# A nanobody against an archaeal DUF4258 protein

The surface covered by this nanobody, on a DUF4258 domain-containing protein from Archaea, comprised the N-terminus and two helical stretches joined by a charged loop. Each helix presented a tryptophan, a broad face against which binder side chains could rest.

Target sequence: MKVFPRYKNKEIKATKTSSEELWRYRKDLWDVLNILEKGYPCPRGKRKGNVIEKCWRKGDKVYKAVVAGLEDYYLLTHFGKFTYKKR

Starting nanobody: EVQLVESGGGVVQPGGSLRLSCAASGFSVDSGPMYWYRQAAGIERELIASIYISGHKYYVDSVKGRFTISRDNSENTMYLQMNSLRAEDTGLYYCARPKSPFGLGPGDPDAGYLYWGQGTLVTVSS

A model of the two together, with the target as the first chain:
């Protein structure tokens, strides 16, 4: 049995690459759901019609989730972690 | 080396409670998802509860409201608190953890992609 988090009634899934990125940063698809629901649009983020880029700040780190909205599900294509320096 | 050691199984009457432990070594219990499976005689192993890196928890319907999965990072141990036990809860209980990030998707990964403990027996006798 496979269980995926749902955002706006569609499952969130990951590629092999984005799964590896999640593991590197000790995150999973439920962290992605939290970022999509509660995060903010990433500064200087580029928007294509079906692509969502959301950011979530935790301390001096910013987590970035890039998802593509497809017909039946959202696909996490990239997950990143950055140190955010105040200027 | 990765090891998982279950304990806390035993014989209880229906309606009783048990707490299972899964002591982990070679990794941190919060560094990947962790699972509880059970296997009744003559039946395939079934996933019954999950705790994910984020702390999100999943339960199959048959145990929801009766079982609670948790972890204690300071003891590097995962737990399964089992309340209101029923005869159909009888079986061998295993903890498991994915071997690689490829198995990090939510849901039930292939058994060959998991580290397994040796199991602890729970018998609910009427």
């Amino acid at each position: 049995m496979k269980v995926f988090p749902r955002y706006k009634n569609k499952e969130i899934k990951a590629t092999k690459t984005s799964s590896e990125e999640l593991w590197r940063y000790r995150k999973d698809l439920w962290d992605v759901l939290n970022i999509l629901e509660k995060g903010y649009p990433c500064p200087r983020g580029k928007r294509k019609g079906n692509v969502i880029e959301k950011c979530w700040r935790k301390g001096d780190k910013v987590y970035k989730a890039v998802v593509a909205g497809l017909e039946d599900y959202y696909l996490l294509t990239h997950f990143g972690k950055f140190t955010y320096k105040k200027r | 080396e990765v090891q998982l050691v279950e304990s806390g199984g035993g014989v209880v009457q229906p309606g009783g409670s048990l707490r299972l432990s899964c002591a982990a070594s070679g990794f941190s219990v919060d560094s990947g998802p962790m699972y509880w499976y059970r296997q009744a005689a003559g039946i395939e192993r079934e996933l019954i509860a999950s705790i994910y890196i984020s702390g999100h928890k999943y339960y199959v319907d048959s145990v929801k409201g009766r079982f609670t999965i948790s972890r204690d990072n300071s003891e590097n141990t995962m737990y399964l608190q089992m309340n209101s036990l029923r005869a159909e809860d009888t079986g061998l209980y295993y903890c498991a953890r994915p071997k690689s990030p490829f198995g990090l998707g939510p849901g039930d990964p292939d058994a060959g992609y998991l580290y397994w403990g040796q199991g602890t027996l729970v018998t609910v006798s009427s």

Every structure and every gain, loss or tie described here was computed rather than measured. Numbering is sequential along each chain and follows no antibody scheme. Each mutant was made from the parent, the best design so far, and its substitutions were carried forward only if it became the new parent.

## Mutant 1

The substitutions were I to L at position 53 and F to Y at position 102. In CDR2, I53 had touched target R26 and K27 and made a backbone hydrogen bond to D28; in CDR3, F102 had touched target K16. The mutant was predicted to bind worse. It yielded no reliable bound structure, leaving the cost of these conservative changes unexplained.

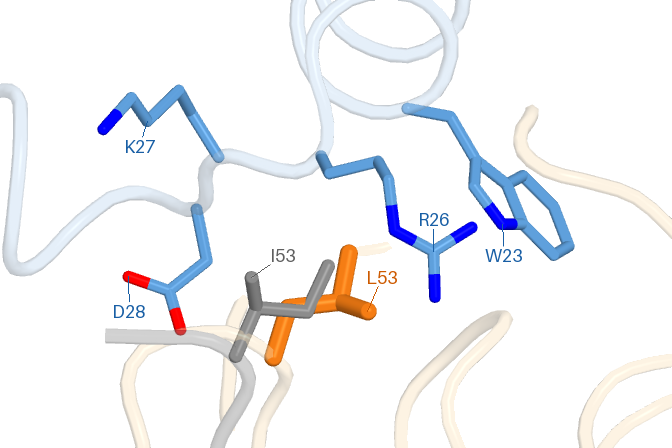
I to L at position 53, with the old side chain gray, the new one orange and target W23, R26, K27 and D28 blue. Only one of the repeated predictions is pictured each time, with dashes for its possible hydrogen bonds; only those that persist from model to model count as bonds in the text.

## Mutant 2

This mutant combined I to P at position 53, Y to N at position 58 and P to Y at position 106. I53 had contacted the target's charged loop, Y58 its M1 and V3, and P106 its F4, L29 and W30. The combination was a predicted winner and became the parent.

P53 now rested on target R26 and D28, and N58 on target V3. Y106 lay against target D28, L29 and W30 and formed a main-chain hydrogen bond with V3. Tyrosine offers a larger surface than proline and a free backbone NH, which may have helped, although no substitution was tested alone.

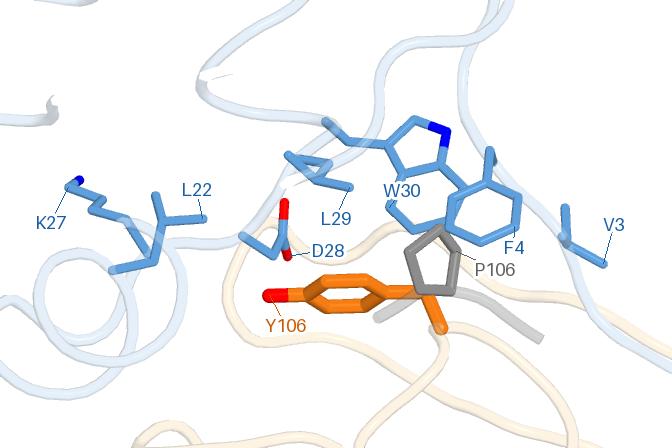
P to Y at position 106, among target V3, F4, D28, L29 and W30.

## Mutant 3

S to E at position 31, in CDR1, accompanied P to E at position 53. Both old residues had touched target R26, and P53 also D28. Predicted binding deteriorated sharply, and no dependable complex emerged. A carboxylate at binder position 53 may have been repelled by target D28.

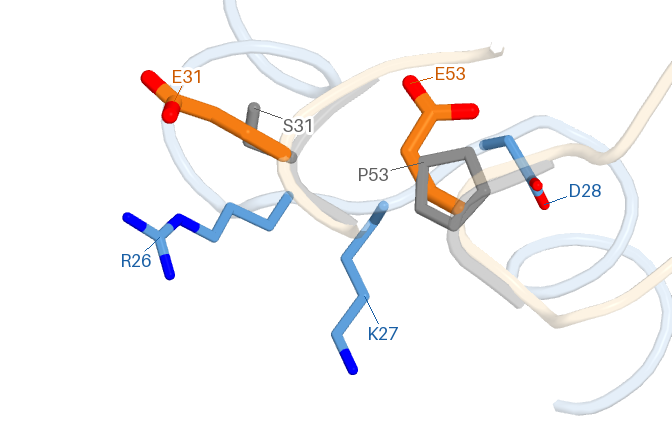
P to E at position 53 and S to E at position 31, beside target R26, K27 and D28.

## Mutant 4

The changes were S to D at position 31, H to M at position 56 and R to W at position 97. S31 had touched target R26, H56 had hydrogen-bonded to target W30, and R97 had leaned on target W23. The mutant was expected to associate far less readily than the parent. Its placement was uncertain, but methionine's inability to replace histidine's hydrogen bond was one possible cause.

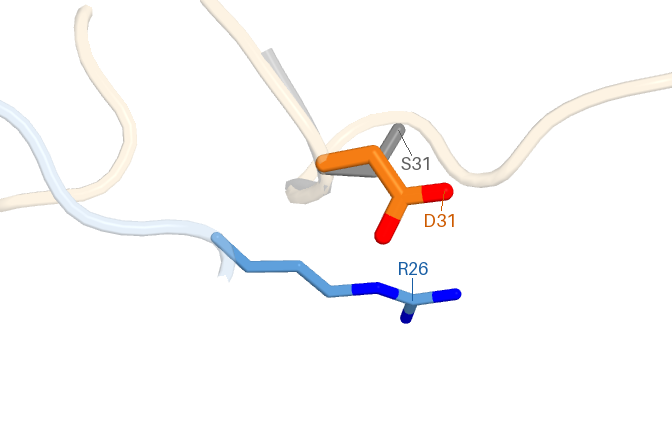
S to D at position 31, overlaid on the parent's pose near target R26.

## Mutant 5

Y to D at position 52 was paired with L to Y at position 104. Y52 had covered target D28 and W30, while L104 had met target W23. Together the substitutions severely impaired predicted binding and left no credible pose. Exchanging an aromatic ring for a negative charge beside target D28 plausibly contributed.

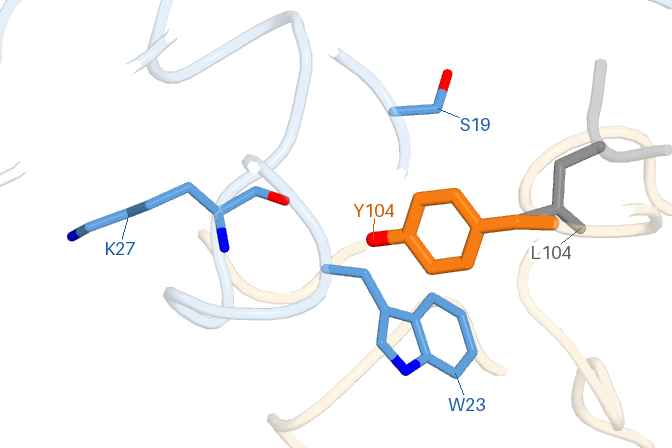
L to Y at position 104, overlaid on the parent's pose near target S19, W23 and K27.

## Mutant 6

This mutant carried P to L at position 53, N to Y at position 58 and G to A at position 107. P53 had touched target R26 and D28, N58 had met target V3, and G107 had grazed the target's N-terminus. It was predicted to bind worse.

L53 contacted target R26, K27 and D28, Y58 stayed on target V3, and A107 brushed target F4. Elsewhere, binder R97 and P98 left target W23 as F102 reached it, and binder S31 left target R26 as D30 bonded to it. This rearrangement may have cost more than it returned.

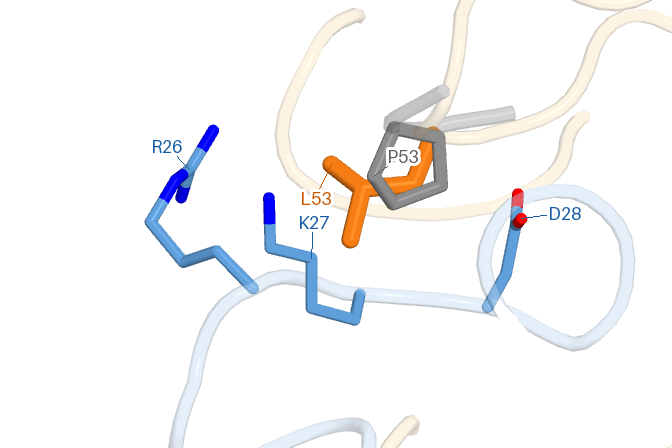
P to L at position 53, beside target R26, K27 and D28.

## Mutant 7

S to T at position 28 joined N to R at position 58 and Y to G at position 106. S28 had skimmed target R26, N58 had touched target V3, and Y106 had bridged target V3 and residues 28 to 30. The set was a heavy loser in predicted binding. No trustworthy complex resulted; glycine probably removed packing surface and loosened CDR3.

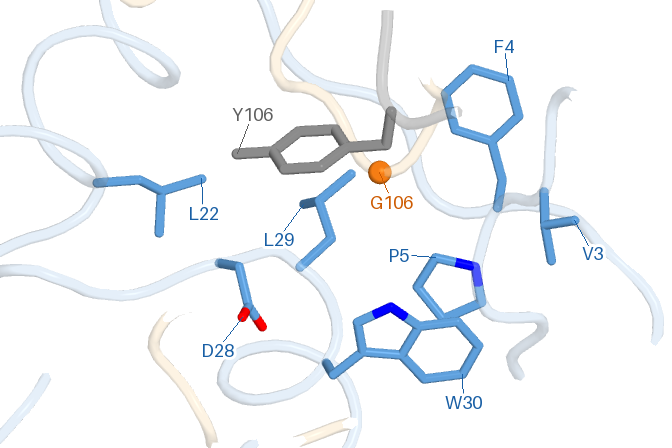
Y to G at position 106, among target V3, F4, D28, L29 and W30.

## Mutant 8

The substitutions were S to V at position 54, P to L at position 98 and S to I at position 100. S54 had hydrogen-bonded to target D28 through backbone and side chain; P98 and, faintly, S100 had touched target W23. Computed binding deteriorated greatly, with no settled pose. Losing the serine hydroxyl, a natural partner for a carboxylate, was a plausible factor.

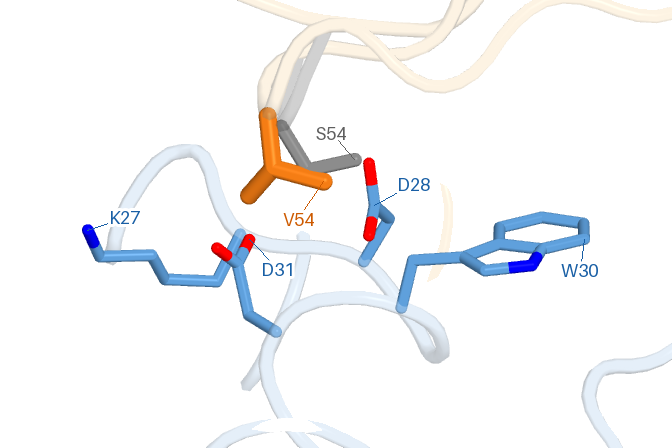
S to V at position 54, overlaid on the parent's pose near target K27, D28, W30 and D31.

## Mutant 9

H to R at position 56 and Y to L at position 106 replaced two rings that had bordered target W30. The mutant was predicted to associate much less readily than the parent. It could not be placed reliably, but flexible or branched chains may have fitted around the flat indole less well than rings did.

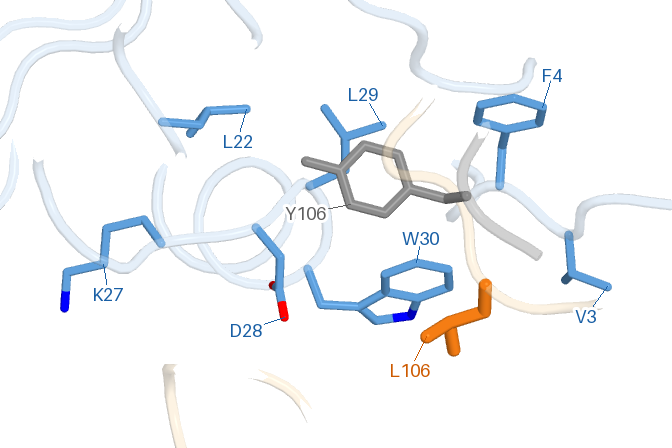
Y to L at position 106, among target V3, F4, D28, L29 and W30.

## Mutant 10

Y to V at position 52 came with F to L at position 102. Y52 had lain against target D28 and W30, and F102 against target K16 and E20. The pair strongly impaired modelled binding. New contacts could not be assigned, though valine was probably too short to reproduce the tyrosine's packing.

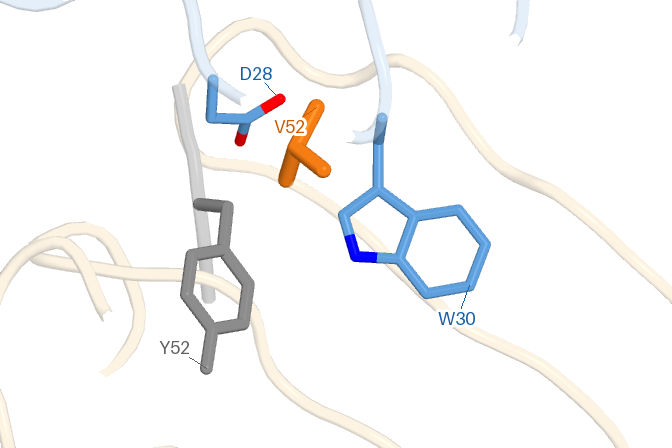
Y to V at position 52, beside target D28 and W30.

## Mutant 11

CDR3 received F to N at position 102 and G to N at position 112. F102 had touched target K16 and E20, whereas G112 had no lasting target contact. The mutant was predicted to bind better and became the parent.

Neither asparagine engaged the target steadily, although binder N58 gained contact with target M1. The phenyl ring thus appeared dispensable. A small polar residue may have suited those charged surroundings, but the contacts did not clearly explain the gain.

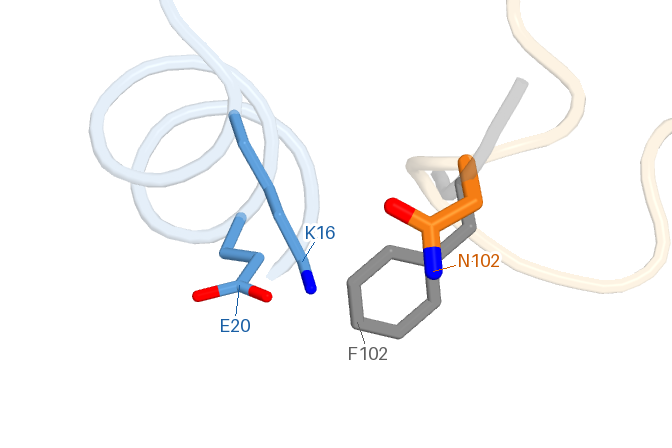
F to N at position 102, near target K16 and E20.

## Mutant 12

N to Y at position 58 was combined with Y to G at position 106. N58 had touched target M1 and V3; Y106 had contacted target F4, D28, L29 and W30 and hydrogen-bonded to the L29 backbone. By prediction, this pair was a loser for binding.

Y58 kept the same partners, but G106 merely grazed target K2 and F4. Binder L47 and V60 also lost target M1, and Y52 lost target D28. The missing ring at position 106 seemed the likelier cause.

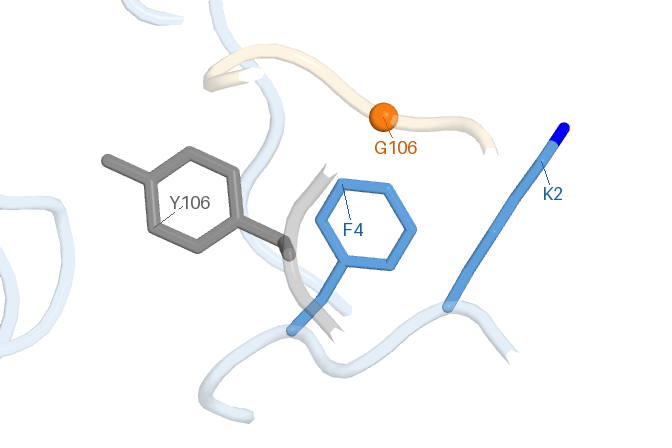
Y to G at position 106 near target K2 and F4, with the parent overlaid on the mutant's pose.

## Mutant 13

The changes were S to Q at position 31 and D to Y at position 108, where the old residues had touched target R26 and K2, respectively. Predicted binding remained comparable, and the parent was retained.

Q31 reached target W23 and hydrogen-bonded to its backbone, while Y108 only brushed target V3. Binder N58 exchanged target V3 for a bond to the K2 backbone, and Y106 lost target F4. Gains and losses apparently balanced.

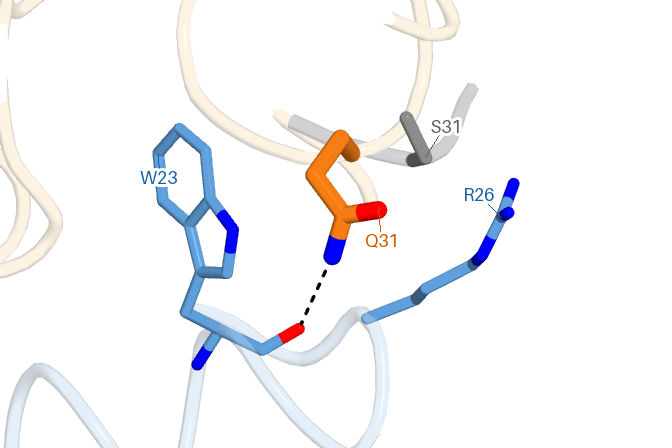
S to Q at position 31, beside target W23 and R26.

## Mutant 14

Y to V at position 52 and Y to L at position 106 replaced tyrosines that had both contacted target D28 and W30. The mutant was expected to associate far less readily than the parent. No convincing complex was found, suggesting that hydrophobicity alone could not replace the rings' reach and hydrogen-bonding capacity.

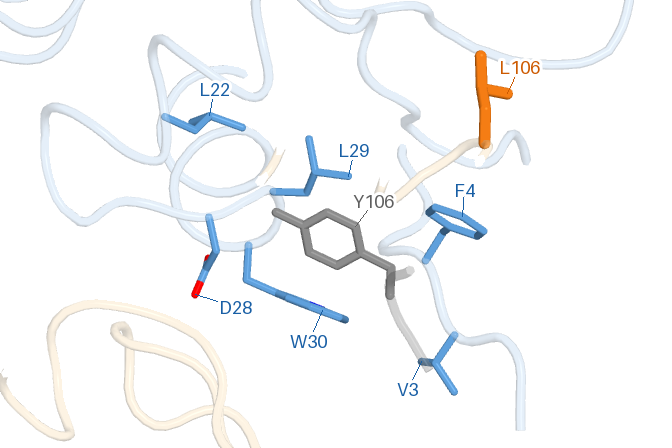
Y to L at position 106, overlaid on the parent's pose near target F4, D28, L29 and W30.

## Mutant 15

R to V at position 97 accompanied L to M at position 104. R97 had rested on target W23, while L104 by now only skimmed target S19. The substitutions improved predicted binding, and this mutant became the parent.

V97 made no persistent target contact, M104 settled against target D28, and binder P101 lost target S19. Unbranched methionine may have reached the charged loop more easily than leucine, but its effect could not be separated from the arginine's removal.

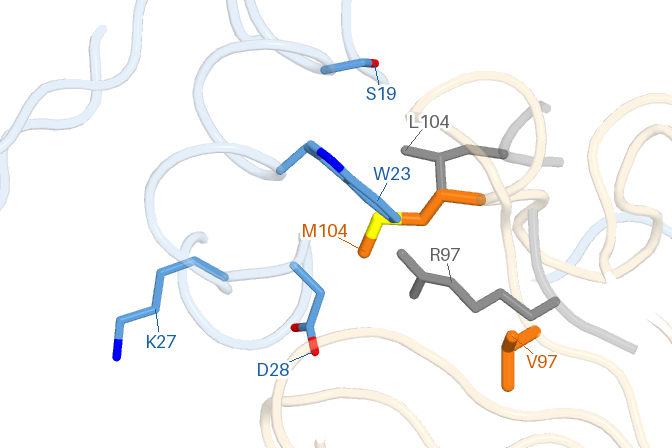
L to M at position 104 and R to V at position 97, with target S19, W23, K27 and D28.

## Mutant 16

S to K at position 54 was paired with S to V at position 100. S54 had hydrogen-bonded to target D28, and S100 had grazed target W23. The mutant was predicted to bind far worse and had no reliable pose. Despite its complementary charge, lysine was perhaps too long for serine's close approach to D28.

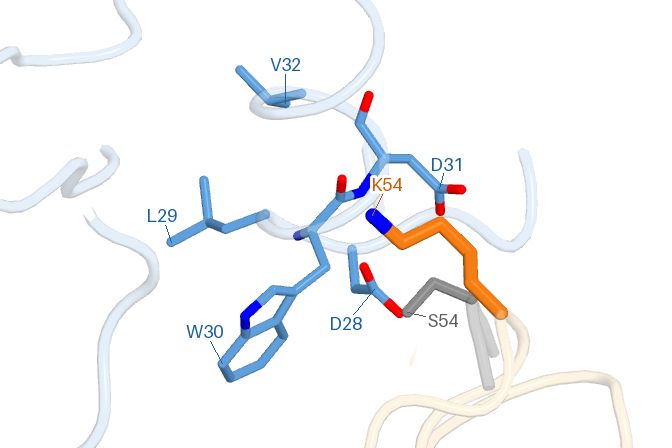
S to K at position 54, overlaid on the parent's pose near target D28, W30 and D31.

## Mutant 17

This mutant combined Y to F at position 52, M to L at position 104 and Y to G at position 106. All three old residues had touched target D28, and both tyrosines also W30. It was a predicted loser by a wide margin. Its geometry was unresolved, but thinner packing around these target residues offered a likely explanation.

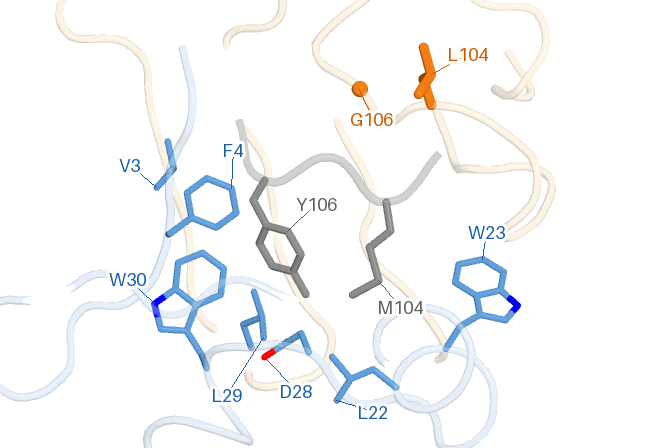
Y to G at position 106 and M to L at position 104, overlaid on the parent's pose near target W23, D28, L29 and W30.

## Mutant 18

The substitutions were Y to N at position 52 and N to T at position 58. Y52 had covered target D28 and W30, and N58 had met target V3. Modelled binding deteriorated steeply, leaving no dependable structure. Asparagine presumably offered target W30 too little surface.

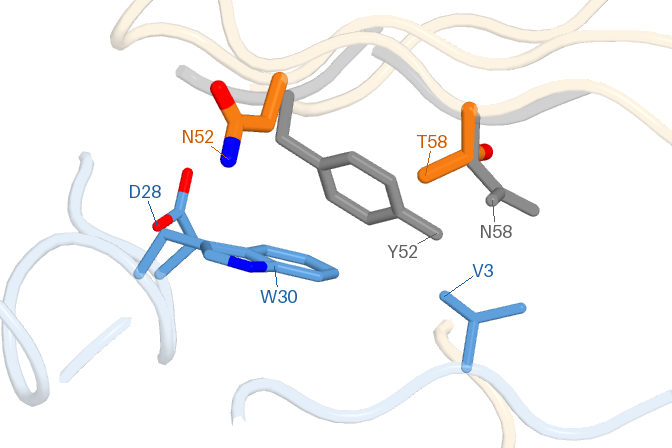
Y to N at position 52 and N to T at position 58, overlaid on the parent's pose near target V3, D28 and W30.

## The resulting design and the target's preferences

Mutant 15 was the best design overall, with predicted binding far better than the starting nanobody's and an interface modelled with moderate confidence. It had acquired P53, N58, V97, N102, M104, Y106 and N112.

Final sequence: EVQLVESGGGVVQPGGSLRLSCAASGFSVDSGPMYWYRQAAGIERELIASIYPSGHKNYVDSVKGRFTISRDNSENTMYLQMNSLRAEDTGLYYCAVPKSPNGMGYGDPDANYLYWGQGTLVTVSS

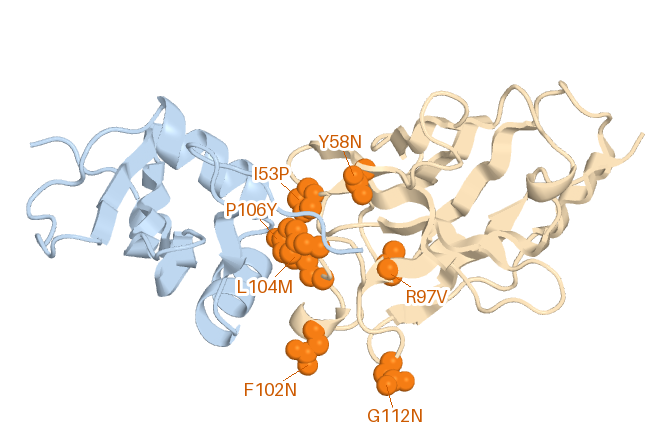
The whole final complex, with the target pale blue, the binder pale orange and side chains that differ from the start as orange spheres.

The predictions favored a binder that enclosed target D28 and W30. In CDR2, this meant tyrosine at position 52, compact proline at 53, a small hydroxyl at 54 and a hydrogen-bonding ring at 56. In CDR3, it meant flexible methionine at 104 and tyrosine at 106, which linked this patch to target V3 and F4. At the edges, binder P98 and P101 covered target W23, N58 met target V3, and neutral, polar serine or glutamine served at 31. Positions 97 and 102 needed no steady target contact.

The predictions disfavored mutants with acidic residues at binder positions 31 or 53, leucine at 53, larger residues at 54, or replacements for Y52, H56 or Y106. Because substitutions always came in groups, each of these preferences remained an inference.